# Interface substitutions in a minibinder against a rhodanese domain-containing protein

The target is a rhodanese domain-containing protein from Pseudomonadota.

Target sequence: MGFKALLGRANTEIETISVDDAKDHLASKDVLFIDVRETQEVQNTGGLPGHVHVPRGFLEFIADPESPMHKPELSSGKRLVLYCASGGRSALAAKTLQDMGITDVCHIAGGYTAWVESGGPTE

Starting binder sequence: QLPGGITREELLEIARILAAELPEQAEEFSDEEARRVIDEQGVEGFLEAYAYAYGLYKESMSPEARRRLYALFMDLFRKLLQ

Backbone model:
């Protein structure tokens, strides 16, 4: 089972939102942006305002309350808006969170690249 | 020689389980490739890359391998974080 098949399955089961929809969430206290890019990517470019960095490789461990890596922000009741560079990793990440029972999640079509190209603010 | 008292053999055990459970990707998880990743990216870089592979392919593995890998990652994170 390869990446393309995994991505196809995820895309049938997860909510995808546009950059414009994601921008509407910038003022919301009920949303948390989750950057799932590798650590070096975030260090090189920054991310969306107020993002929590959850590298895709650590996602299951950061989301698990029994893990020493756990971040309680993921259990806060906020809607989680995931993004990566272009949307592939974040689609898979959203599916993984749903399978773990964290269901109020979506991800940004086109990711950080589309956000920046549209003039979205960064930090 | 690695942070937190982590040994190369502990990291290689992860790679070897992945290679055994994922024959189509076995060269990606060879001892040689794992050592190269450890040398180039350190323990944290290795764990980020290999935990990613675990998450991507876990539904293709036996339940026993999934549980063993998860436990190994938890132990290594515990050592790394104290």
């Amino acid at each position: 089972m390869g990446f393309k098949a995994l991505l196809g399955r995820a895309n049938t089961e997860i909510e995808t939102i546009s950059v414009d929809d994601a921008k509407d969430h910038l003022a919301s206290k009920d949303v948390l942006f989750i950057d799932v890019r590798e650590t070096q990517e975030v260090q090189n470019t920054g991310g969306l305002p107020g993002h929590v960095h959850v590298p895709r490789g650590f996602l299951e461990f950061i989301a698990d309350p029994e893990s020493p890596m756990h971040k309680p922000e993921l259990s806060s009741g906020k809607r989680l808006v995931l993004y990566c560079a272009s949307g592939g990793r974040s689609a898979l990440a959203a599916k993984t969170l749903q399978d773990m029972g964290i269901t109020d999640v979506c991800h940004i079509a086109g990711g950080y690249t589309a956000w920046v190209e549209s003039g979205g603010p960064t930090e | 020689q690695l942070p937190g008292g982590i040994t190369r053999e502990e990291l290689l055990e992860i790679a070897r389980i992945l290679a055994a459970e994922l024959p189509e990707q076995a060269e990606e998880f060879s001892d040689e490739e794992a050592r190269r990743v450890i040398d180039e990216q350190g323990v944290e870089g290795f764990l980020e890359a290999y935990a990613y592979a675990y998450g991507l392919y876990k539904e293709s593995m036996s339940p026993e391998a999934r549980r063993r890998l998860y436990a190994l990652f938890m132990d290594l994170f515990r050592k790394l974080l104290q």

All structures and binding outcomes described here are predicted, and none is measured.

## Helices 3 and 4 and the periphery

The first candidate combines p.Leu47Ile and p.Leu56Arg in binder helix 3 with p.Phe77Ile in helix 4, and is computed to be unfavorable relative to the starting design. Originally, binder Leu47 and Phe77 both lie against target Phe58, with Phe77 also reaching target Phe61 and Met69, while binder Leu56 grazes target Phe3, Leu6, Arg56 and Leu92. The variant cannot be placed reliably on the target, and no single substitution can be blamed. The starting design remains the current lead.

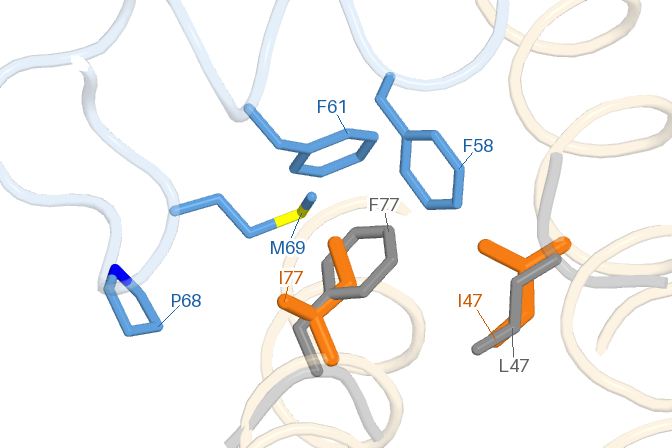
Binder p.Phe77Ile and p.Leu47Ile near target Phe58, Phe61, Pro68 and Met69, with old side chains gray, new ones orange and target residues blue. Only one of the repeated predictions is pictured each time, with dashes for its possible hydrogen bonds; the description keeps to bonds found in a majority of the models.

Together, p.Leu11Met, p.Glu32Asp and p.Gly55Ala are computed to be strongly unfavorable. Binder Leu11 (helix 1) and Glu32 (helix 2) have no persistent target contact, and Gly55 (helix 3) only brushes target Arg56 and Glu60. With no dependable model of the new complex, the contacts leave the loss unexplained. All three substitutions are dropped.

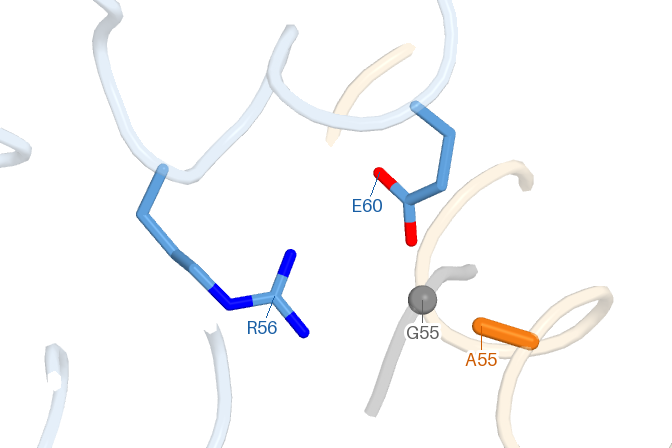
Binder p.Gly55Ala beside target Arg56 and Glu60.

In helix 2, p.Arg35Asp is computed to be neutral and is not carried forward. Neither side chain engages the target consistently, which probably explains why the charge reversal is tolerated.

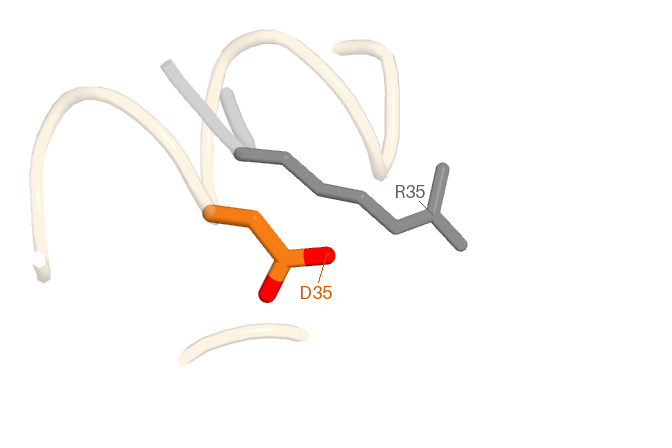
Binder p.Arg35Asp, with no target residue near enough to be drawn.

## Helix 3 opposite target Arg56

The substitution p.Gly55Trp is computed to be favorable and gives the new current lead. Where glycine offered no side chain, the indole rests against target Arg56 and Leu92 and forms a hydrogen bond with target Thr96. The added buried surface and polar contact plausibly account for the gain. Room for tryptophan also argues against simple crowding by alanine in the earlier candidate.

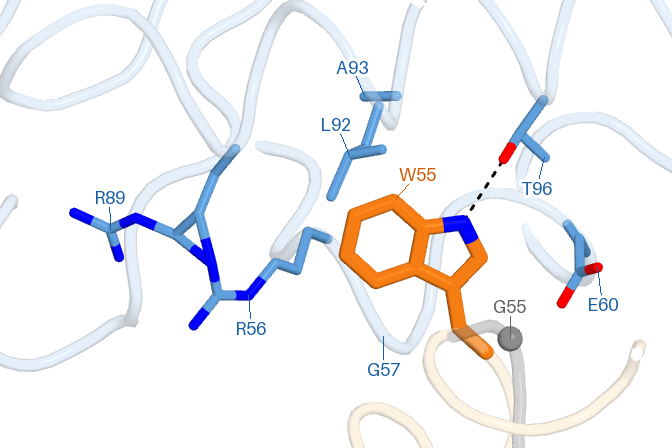
Binder p.Gly55Trp among target residues including Arg56, Glu60, Leu92 and Thr96.

On that background, the helix 3 combination p.Tyr50Arg, p.Ala51Gly and p.Trp55Ser is computed to be favorable, and all three pass into the current lead. Binder position 50 makes no lasting target contact before or after. Binder Ala51 sat against target Gly57 and Phe58, whereas glycine only skims Gly57. Binder Ser55 exchanges the tryptophan contacts for hydrogen bonds to target Arg56 and Glu60, charged partners well suited to a hydroxyl. Elsewhere, binder Met74 loses contact with target Phe61. This candidate alone cannot show which substitution supplies the gain.

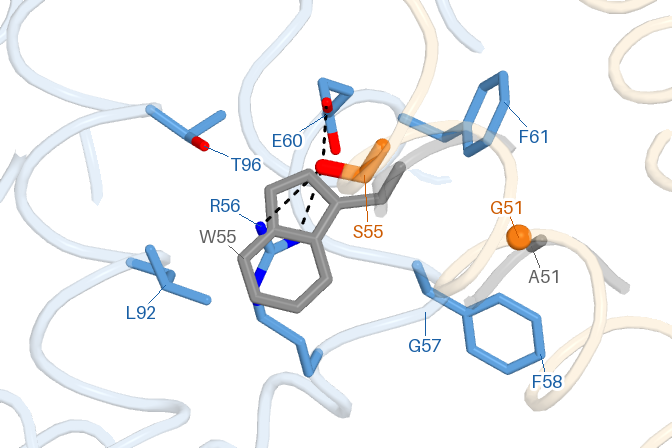
Binder p.Trp55Ser and p.Ala51Gly with target residues including Arg56, Gly57, Phe58 and Glu60.

Also in helix 3, p.Tyr52Glu is computed to be unfavorable and is set aside. Like the tyrosine, the glutamate lies along target Arg56, but it brings a negative charge close to target Glu38. Repulsion and the loss of the aromatic ring may both contribute. Binder Met74 regains its contact with target Phe61, apparently without compensating.

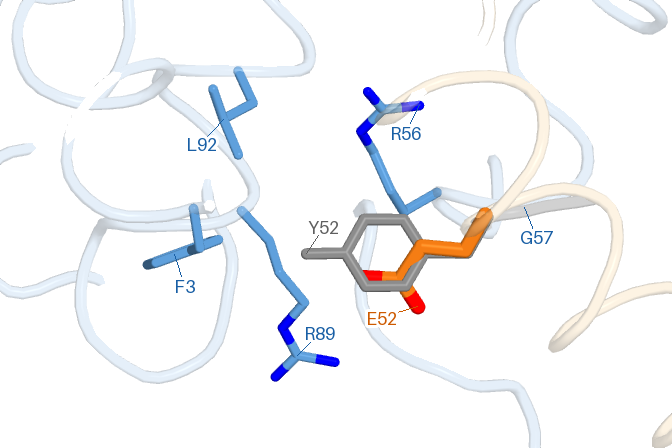
Binder p.Tyr52Glu near target Phe3, Arg56, Gly57, Arg89 and Leu92.

## The aromatic patch and its polar border

In helix 4, p.Phe77Leu is computed to be favorable and joins the current lead. Leucine keeps the contacts that phenylalanine made with target Phe58, Phe61 and Met69, and binder Glu44 now settles against target Phe58 as well. A smaller side chain that is still hydrophobic may let both helices fit more closely around this patch.

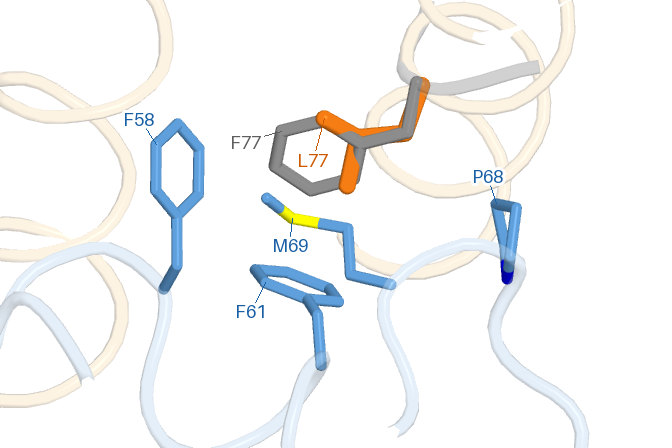
Binder p.Phe77Leu facing target Phe58, Phe61, Pro68 and Met69.

The helix 3 reversion p.Ser55Gly makes essentially no computed difference, so serine stays. The serine hydrogen bonds to target Arg56 and Glu60 give way to a bond from the glycine backbone to Arg56. Binder Tyr52 gains contact with target Arg89, binder Lys58 approaches the like charge of target Arg56, and binder Leu77 parts from target Phe58. These shifts may offset one another, and the serine hydroxyl appears dispensable.

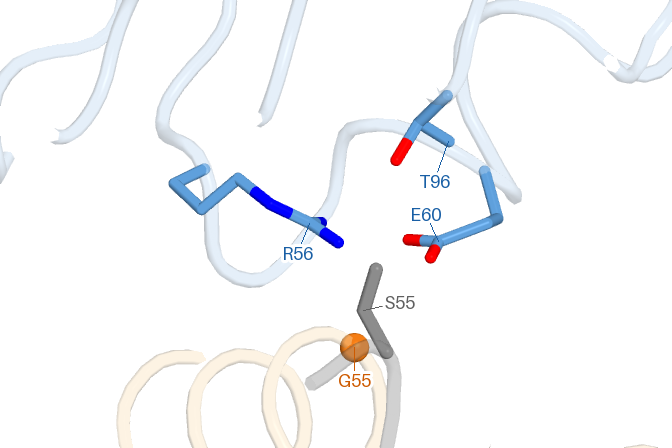
Binder p.Ser55Gly beside target Arg56, Glu60 and Thr96.

The helix 4 candidate p.Phe73Val is computed to be unfavorable and is not retained. Valine still meets target Phe61, as phenylalanine did, but binder Leu77 no longer reaches target Phe58. The larger ring probably covers Phe61 better and helps position the helix, while valine is also less suited to a helical backbone.

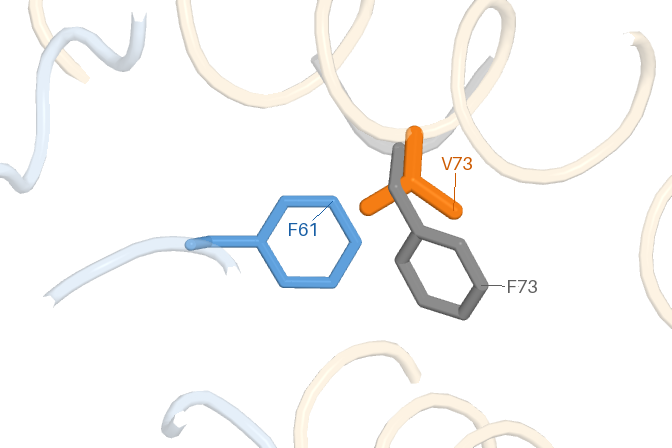
Binder p.Phe73Val opposite target Phe61.

Combining p.Glu44Arg in helix 3 with the reversions p.Arg50Tyr and p.Leu77Phe is computed to be strongly unfavorable, leaving the current lead unchanged. Binder Arg44 keeps the contact with target Phe58 and adds a hydrogen bond to target Thr39, while binder position 50 remains unengaged. Binder Phe77 meets the same hydrophobic residues as leucine. Elsewhere, binder Tyr54 reaches target Phe61, and binder Glu48 sits near the like charge of target Glu38. That repulsion and the loss of the preferred leucine could contribute, but their effects cannot be separated.

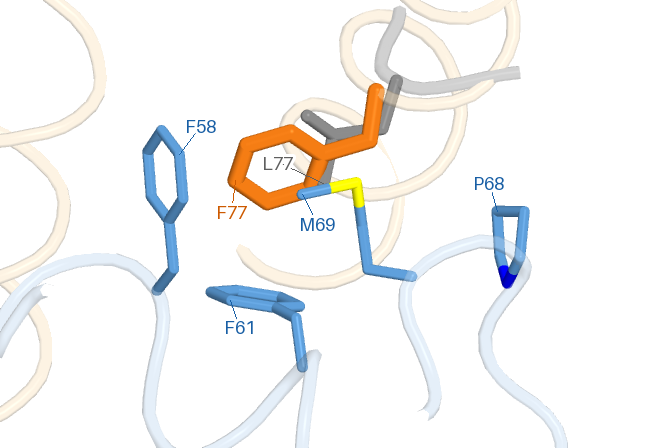
Binder p.Leu77Phe facing target Phe58, Phe61, Pro68 and Met69.

For p.Phe73Ser, the computed effect is strongly unfavorable, and phenylalanine is kept. As with valine, contact with target Phe61 persists while binder Leu77 loses target Phe58. The contacts alone do not explain the larger penalty, but a small polar side chain is presumably an even poorer cover for an aromatic ring.

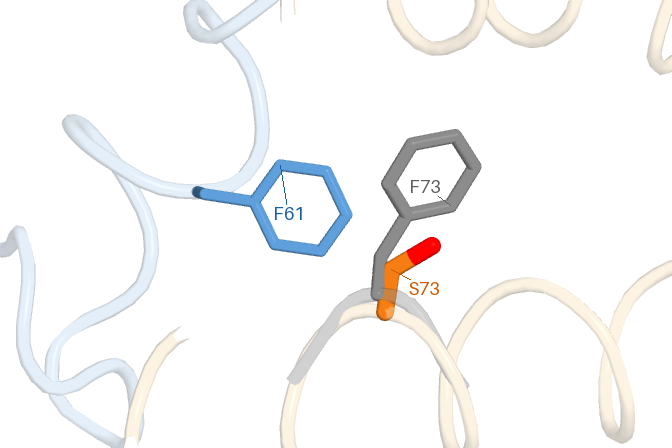
Binder p.Phe73Ser opposite target Phe61.

## Along the contact face of helix 3

Taken alone, the reversion p.Gly51Ala is computed to be unfavorable, so glycine remains. Glycine makes only glancing contact with target Gly57, whereas alanine meets target Phe61. Binder Tyr52 gains contact with target Gly57, but binder Glu48 loses target Pro55. Although alanine usually stabilizes a helix, its methyl group may alter how this one seats. The result suggests that Gly51 contributed to the earlier gain from three combined substitutions.

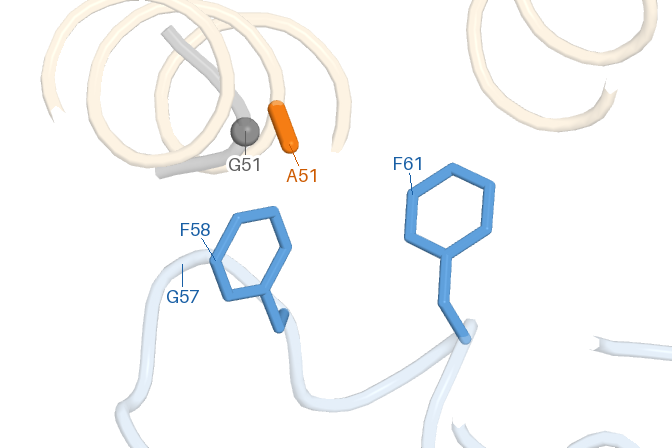
Binder p.Gly51Ala near target Gly57, Phe58 and Phe61.

The candidate carrying p.Leu47Ser is computed to be strongly unfavorable and is discarded. Binder Leu47 rests on target Phe58 in the current lead, and the serine variant yields no trustworthy bound arrangement. Loss of nonpolar cover for that ring is the likely cause.

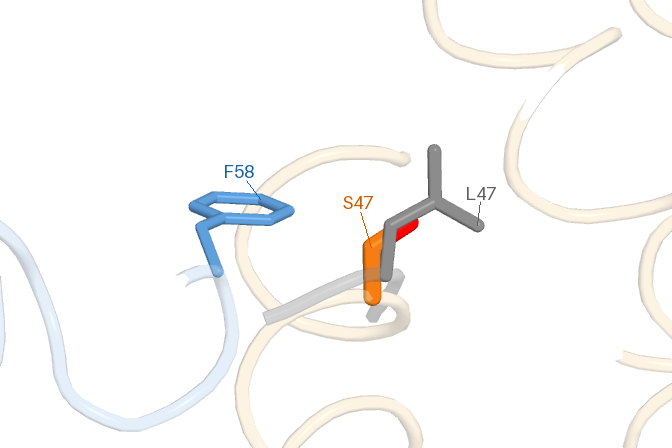
Binder p.Leu47Ser beside target Phe58, with the variant superimposed on the current lead's pose.

At binder position 52, p.Tyr52Gln is computed to be strongly unfavorable, and tyrosine stays. The ring lies against target Arg56, whereas glutamine only grazes target Glu38, Arg56 and Gly57. Since an uncharged replacement also fares poorly, repulsion cannot be the whole explanation at this position. Broad contact with Arg56 seems important, and glutamate may have cost less because it kept some of it.

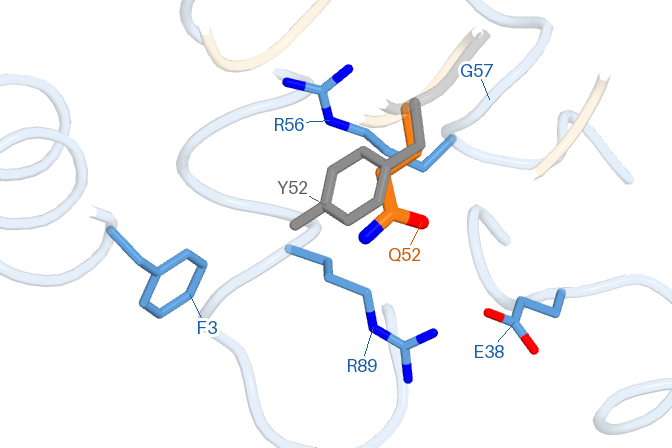
Binder p.Tyr52Gln among target Phe3, Glu38, Arg56, Gly57 and Arg89.

By itself, p.Leu56Arg is computed to be strongly unfavorable and is not adopted. In the current lead, binder Leu56 nestles against target Phe3 and Leu6, while arginine finds no stable partner on the target. A charged group appears ill suited to this nonpolar surface, which may also have hurt the first candidate.

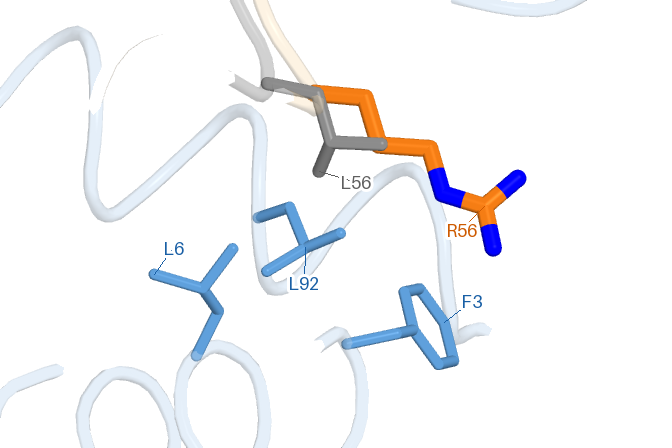
Binder p.Leu56Arg near target Phe3, Leu6 and Leu92.

Introduced together, p.Leu47Val, p.Glu48Gln and p.Leu77Ile are computed to be strongly unfavorable, and none is kept. All three original binder residues contact target Phe58, with Glu48 also meeting target Glu38 and Pro55, and Leu77 meeting target Phe61 and Met69. The variant has no reliable predicted placement. Beta-branched side chains may fit poorly around Phe58, consistent with the first candidate, but neither candidate isolates that effect.

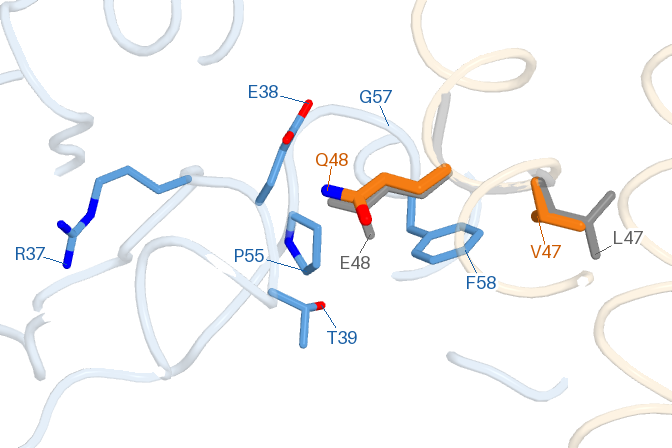
Binder p.Glu48Gln and p.Leu47Val, superimposed on the current lead's pose, near target residues including Glu38, Thr39, Pro55 and Phe58.

## The complete interface

The best design overall carries p.Tyr50Arg, p.Ala51Gly, p.Gly55Ser and p.Phe77Leu. It is computed to be far more favorable than the starting design, and its interface is predicted with confidence.

Final binder sequence: QLPGGITREELLEIARILAAELPEQAEEFSDEEARRVIDEQGVEGFLEARGYAYSLYKESMSPEARRRLYALFMDLLRKLLQ

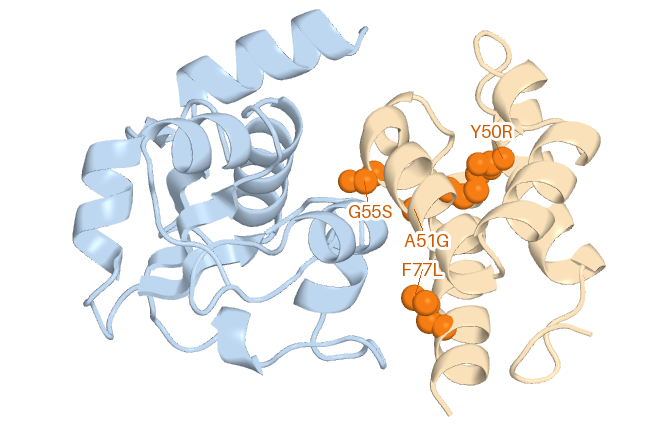
The final complex, with the target pale blue, the binder pale orange and side chains that differ from the start shown as orange spheres.

The predictions favor hydrophobic cover for target Phe58, Phe61 and Met69, supplied by leucine at binder position 47, phenylalanine at 73 and leucine in preference to phenylalanine at 77. Along helix 3, they favor glycine at 51, tyrosine at 52 against target Arg56, and leucine at 56 against target Phe3 and Leu6. Binder position 55 is more permissive: serine and glycine perform similarly, and tryptophan improves on glycine in the starting background.

The model also includes a salt bridge from binder Lys58 to target Glu60, a hydrogen bond from binder Tyr70 to target Asp64, and contacts from binder Met74, Arg78 and Leu81 around target Pro68, although no candidate tests these positions. Binder Glu44 and Glu48 border target Phe58 but are changed only in combinations.

The predictions argue against small or polar replacements at binder positions 47 and 73, added bulk at 51, loss of the ring at 52, positive charge at 56 and, more tentatively, negative charge close to target Glu38.